# A minibinder against the UPF0301 protein UK23_20975

The binder covered a stretch of β-strands and adjoining loops on UK23_20975, a UPF0301 protein from Actinomycetes, where hydrophobic patches lay among charged side chains. All structures here were modeled, so every effect on binding should be read as a prediction and not a measurement.

Target sequence: MRPDAEVEPGSLLVAAPSLNDPNFTRTVVYIIDQRPEGTLGVVLNRPSDVAVHDVLPPWGPHVTKPQCIYIGGPVEQKTALCLAALKAGTDPSAVEGLVGVQGPVALIDLDAEPEDLMPLVRGLRVFAGYSGWGEGQLAGEIERGDWIVVTGLADDVLVGANVDLWGRVLRRQGMPLALLSTYPKDVREN

Starting binder, 64 residues: MIIFVIYNKKDPERVIVRFKSGEYKDVTKEELKAEAKEYGLDAEAIDSLSPEFAYVVYVRKELN

The two are predicted to dock like this:
């Protein structure tokens, strides 16, 4: 079995405690696209000091609290992506401005009018930048133990800054993975 | 509507394009660059794709 055989849109990559890359330590990455050529995701648990209202004013009042830009990864940080959890019964393929990712999770076209989309949306999060892996790269990182691959939930996209998402995801896996959730947070990361 | 542009390891003069429909198509860089100018994506972004940086995302907005 290839190390990334279970990676699919909606999977989470949970940084193992041994992963020390400052871009990814103690992160949870949500997978948006997975192909033989590469993998695309966003870090869910790196909020910034930048308010959405200051950079994307029409969207500011609609973003799930804390309503700040989250740092989705090191690639293209001057651009934003938006993930939403959709209300039950919404088919994103039938709606302009929505792109289905997995189940109730979709990308939002930020050029759309928020008023047209918000009735269909349970919550949304705006990310500056994204995370990408080229062919074979993620498989190698998983094989060497950098990432734990688990199933994501739509609520994981919406978790606020007051929740330790990394620990939460590990705890819900049960033992032995739940034991990792007690690993102390690096004080340098604040 | 184009969602992602993805590195094509089989032929560097071509890319894989993900559409809103869910369809992926293999097209030439030349064809895509002509269309990308209409959507504000420049040729440098398409040409920067590599095995290590496999995605350019079109469903995005530039932050000021």

Each mutant was made from, and compared with, the baseline, meaning the best design up to that point.

## The first and fourth strands and their neighbors

With tyrosine in place of the binder's Ile3, predicted binding was essentially unchanged. Both side chains rested on the target's Val99 from the first strand, so the larger ring found no new partner. The starting design remained the baseline.

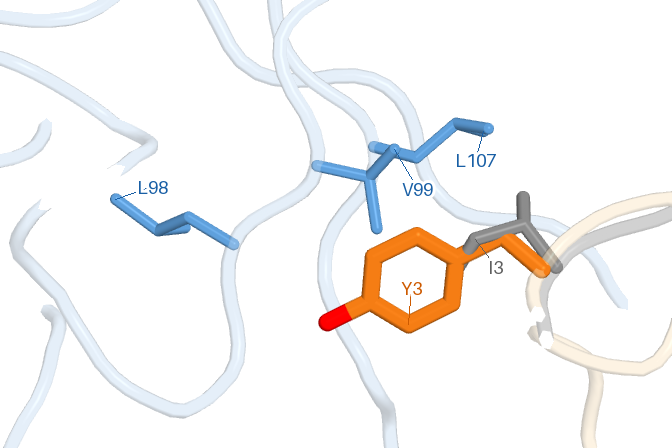
Tyrosine (orange) in place of Ile3 (gray), with target residues Leu98, Val99 and Leu107 in blue. Dashes in these pictures mark polar contacts in a single prediction; a bond that most other predictions lack is treated as absent in the text.

A mutant with valine in place of Ile3 and proline in place of Ala54 outperformed the baseline in silico. Valine kept the contact with target Val99. In the loop before the fourth strand, alanine had only grazed target Glu37, Trp133 and Gly134, whereas proline settled against them. A snugger, stiffer loop may have helped, although neither mutation was tested alone. Both were carried forward.

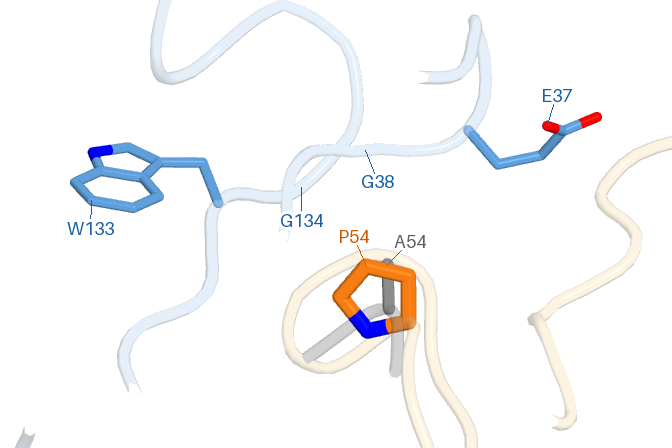
Proline in place of Ala54, with target Glu37, Gly38, Trp133 and Gly134.

Lysine in place of Ile6, together with proline in place of Val59, gave a mutant predicted to bind far more weakly. Ile6, on the first strand, had touched target Glu37, and Val59, just past the fourth, had lain against target Val99 and Asp109. The mutant could not be placed reliably on the target, leaving no new contacts to explain the loss. It was dropped.

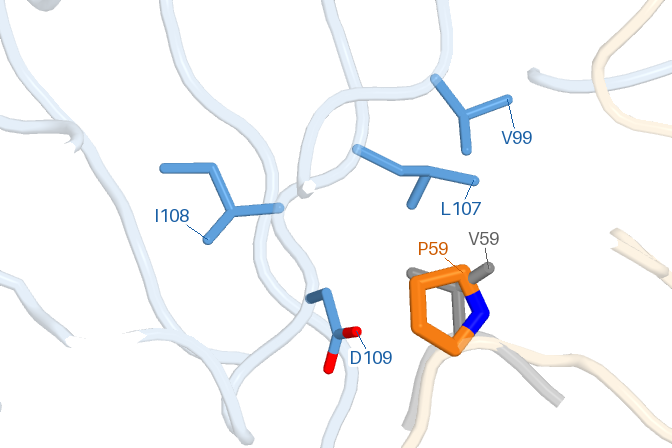
Proline in place of Val59, with target Val99, Leu107, Ile108 and Asp109.

With glutamate in place of Tyr55, the binder underperformed in silico by a wide margin. This fourth-strand tyrosine had hydrogen-bonded to target Asp33 and nestled against target Gly38, Thr39 and Leu40. Glutamate kept only part of that packing and brought a negative charge close to the aspartate, probably adding repulsion to the loss of the ring. Tyrosine stayed.

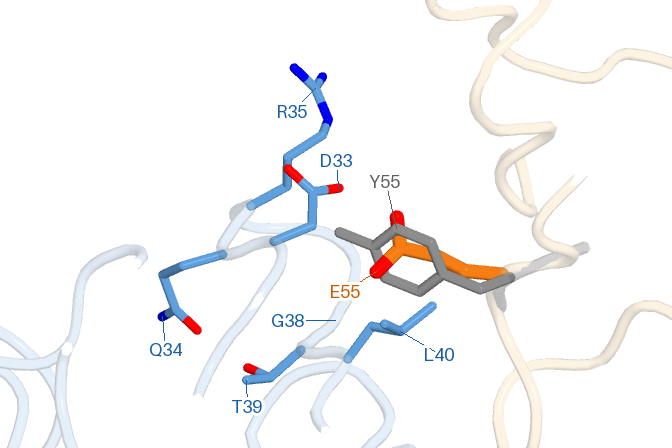
Glutamate in place of Tyr55, with target Asp33, Gly38, Thr39 and Leu40.

Pairing lysine in place of Ile6 with histidine in place of Arg18 made predicted binding much weaker. Arg18, on the second strand, had formed a salt bridge with target Asp33, but modeling gave no dependable arrangement for the mutant, which was set aside. Both mutants carrying Lys6 had now behaved this way, which cast suspicion on the lysine without isolating it.

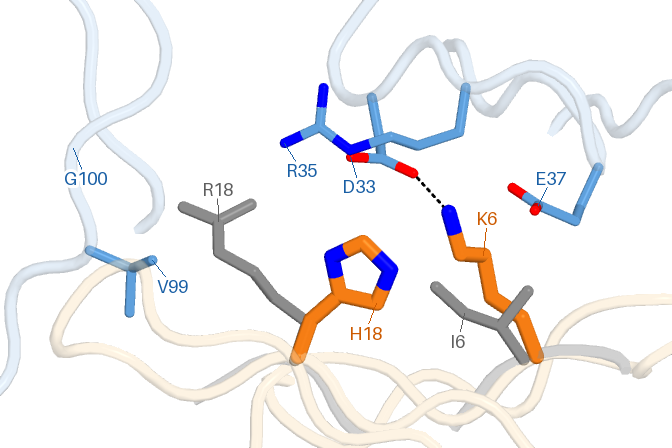
Lysine in place of Ile6 and histidine in place of Arg18, with target Asp33, Arg35 and Glu37.

A binder with lysine in place of Arg18 and serine in place of Tyr55 was predicted to bind far more weakly. Lysine preserved the salt bridge to target Asp33. Serine retained the backbone hydrogen bond to target Tyr130 but none of the tyrosine's side-chain contacts, making the missing ring the likelier cause. Neither mutation was kept.

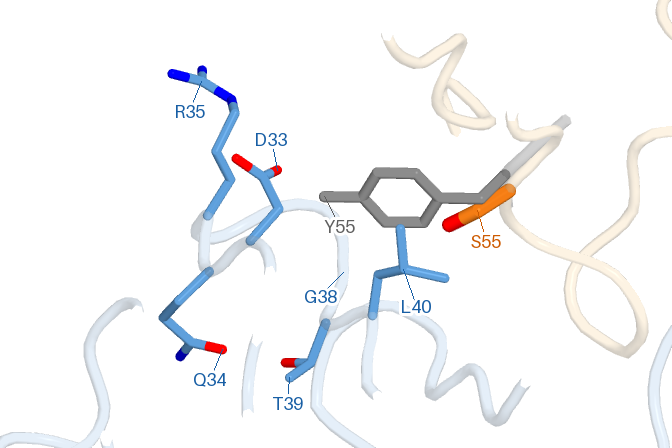
Serine in place of Tyr55, with target Asp33, Gly38, Thr39 and Leu40.

## The first strand and the loop beyond it

Proline in place of Lys9, combined with isoleucine in place of Val27, produced a mutant predicted to bind more tightly. The loop lysine's salt bridge with target Glu135 disappeared, but proline leaned on both that residue and target Glu37. Nearby, binder Ile6 reached target Arg35, and binder Tyr55 gained a hydrogen bond to the backbone of target Gly38. Position 27, on the third strand, had no lasting target contact in either form, though it could have acted through the fold. Both mutations entered the baseline.

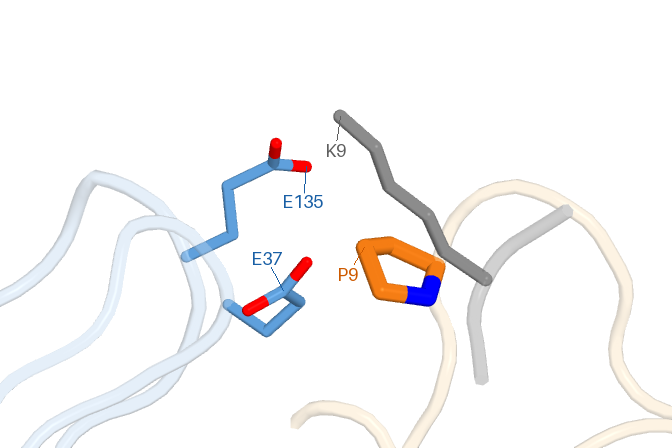
Proline in place of Lys9, with target Glu37 and Glu135.

The mutant with glutamine in place of Phe4 and glutamate in place of Pro51 greatly underperformed in silico. Phenylalanine had covered target Ile32, Asp33 and Leu40. Glutamine hydrogen-bonded to the aspartate but left both hydrophobic residues, and binder Arg18 lost its salt bridge. Loop position 51 only brushed target Gly134 either way, so lost nonpolar packing was a plausible cause, although removing a proline may also have loosened the loop. The baseline stood.

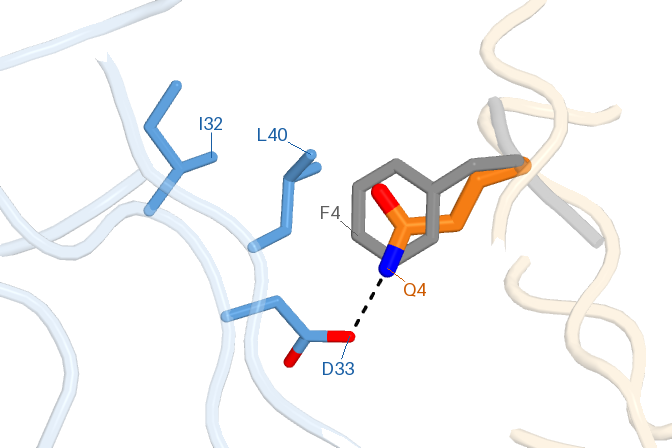
Glutamine in place of Phe4, with target Ile32, Asp33 and Leu40.

## The C-terminal tail and the second strand

Glutamine in place of Leu63 weakened predicted binding. The leucine had tucked among target Val55, Leu56, Lys78, Thr79 and Ala80, with a backbone-to-backbone hydrogen bond to that lysine. Glutamine held no steady contact, and binder Arg60 also came away from target Thr79. The tail appeared to need a hydrophobic anchor, and leucine was retained.

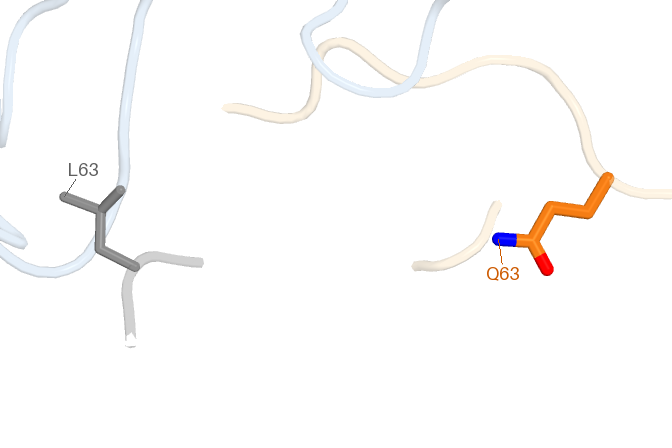
Glutamine in place of Leu63, with the earlier binder overlaid on the mutant's pose.

With serine in place of Arg18 and threonine in place of Glu62, the binder underperformed in silico. Arginine had reached both target Asp33 and the backbone of target Gly100; the shorter serine hydrogen-bonded to target Arg35 instead. Binder Tyr24 also lost its hold on the aspartate. Since position 62 merely skimmed target Lys78 and Thr79 before and after, the serine seemed more likely responsible. Both mutations were discarded.

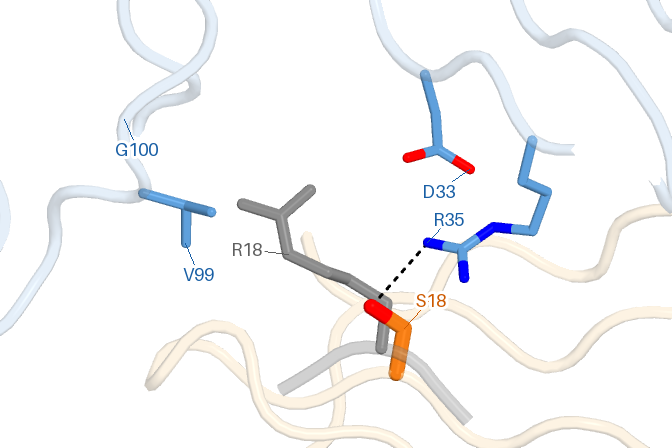
Serine in place of Arg18, with target Asp33, Arg35, Val99 and Gly100.

## Aromatic side chains and the first helix

Tyrosine in place of Phe53 performed about as well as the baseline in silico. Either ring at this loop position lay against target Val75, and the added hydroxyl found no partner. Phenylalanine stayed.

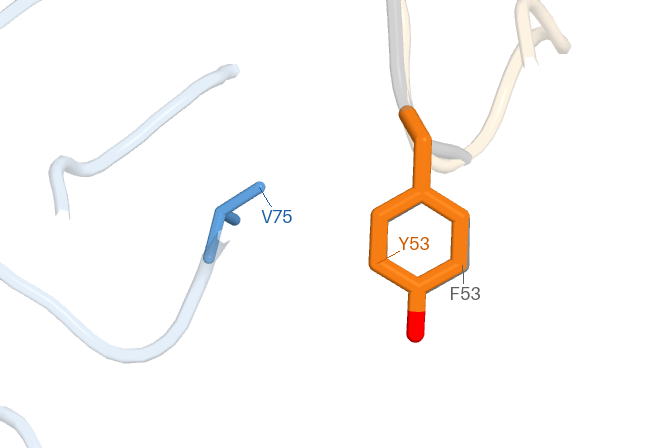
Tyrosine in place of Phe53, with target Val75.

A mutant carrying histidine in place of Phe4 and valine in place of Ile6 was predicted to bind much more weakly. Histidine hydrogen-bonded to target Asp33 and still touched target Leu40 but lost target Ile32, while valine kept target Glu37 and lost target Arg35. As with glutamine, a polar bond at position 4 seemed a poor trade for hydrophobic coverage, though the valine may have shared the blame. The baseline was unchanged.

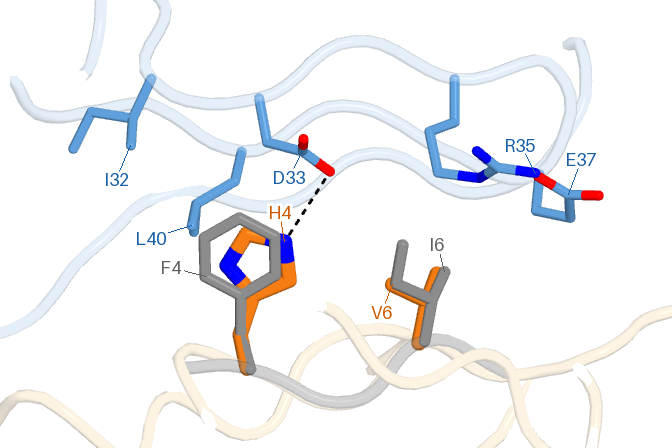
Histidine in place of Phe4 and valine in place of Ile6, with target Ile32, Asp33, Arg35, Glu37 and Leu40.

With alanine in place of its own Leu32, the binder was predicted to bind more tightly. Neither residue at this first-helix position made steady contact with the target. Elsewhere, binder Lys20 gained a hydrogen bond to the backbone of target Ser93, and binder Val59 shifted from target Asp109 to target Val99. The smaller side chain may have let the fold settle differently, but the contacts offered no direct explanation. Ala32 joined the baseline.

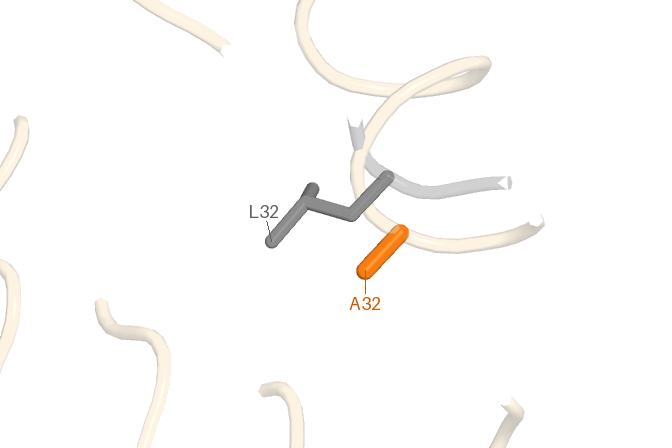
Alanine in place of the binder's Leu32.

## Charged patches beside the sheet and loops

Glutamate in place of Ile16 and aspartate in place of Tyr24 yielded a mutant that underperformed in silico. Both acids, on the second and third strands, formed salt bridges with target Arg35. In exchange, the isoleucine's contact with target Glu37 was lost, as were the tyrosine's packing and its hydrogen bond to target Asp33. The new charge pairs apparently did not repay those losses, and neither mutation was adopted.

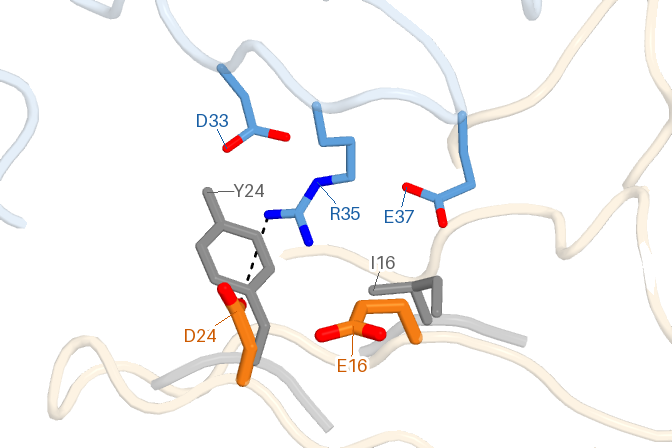
Aspartate in place of Tyr24 and glutamate in place of Ile16, with target Asp33, Arg35 and Glu37.

Arginine in place of both Tyr7 and Glu62 left predicted binding about the same. Before and after, these loop positions made only glancing contact, the first with target Glu37 and the second with target Lys78 and Thr79. They were probably too peripheral for charge to matter much, and the baseline was kept.

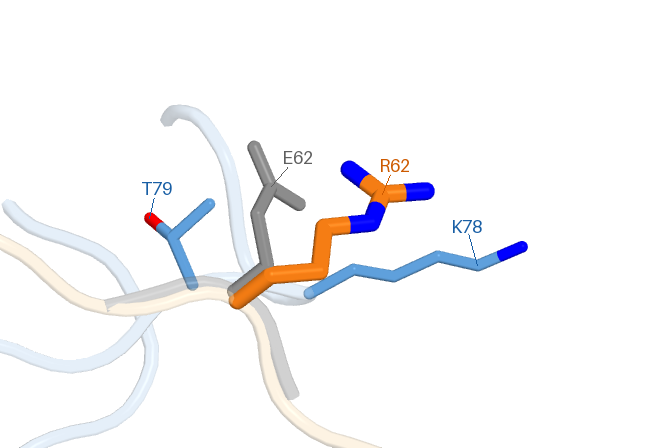
Arginine in place of Glu62, with target Lys78 and Thr79.

## The whole interface

The best design overall was the baseline established by the Ala32 mutant. It carried Val3, Pro9, Ile27, Ala32 and Pro54, and was predicted to bind far more tightly than the start, with a confidently modeled interface.

Final binder: MIVFVIYNPKDPERVIVRFKSGEYKDITKEEAKAEAKEYGLDAEAIDSLSPEFPYVVYVRKELN

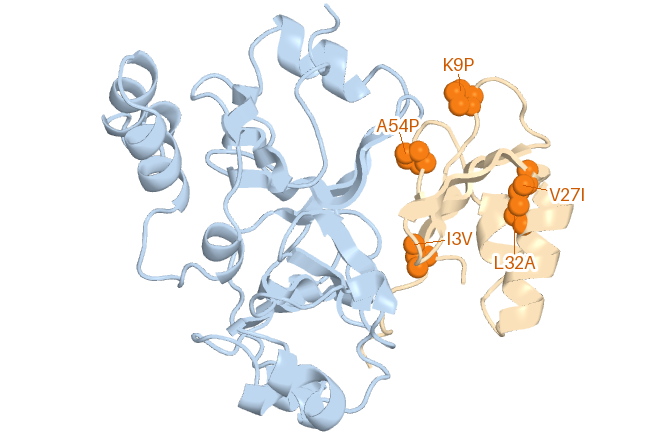
The final complex, with the target in pale blue, the binder in pale orange and the side chains that differ from the start as orange spheres.

The predictions favored aromatic coverage of the target's Ile32, Asp33 and Leu40, with binder Phe4 supplying a nonpolar ring and binder Tyr24 and Tyr55 combining packing with hydrogen bonds to the aspartate. They also favored a hydrophobic tail anchor at Leu63 and, on evidence from paired mutations, isoleucine at 6 and a long basic side chain at 18. In the final model, that arginine bonded to the backbone of target Gly100 and no longer bridged to the aspartate. Binder Lys20, Val57 and Lys61 also made extensive contacts but were never varied.

Around this core, the favored designs had prolines in the contacting loops at 9 and 54, each introduced alongside another mutation, and a small residue at helix position 32. The predictions argued against polar replacements at binder positions 4, 55 and 63, lysine at 6, an acid beside target Asp33, and giving up established packing merely to gain a hydrogen bond or salt bridge.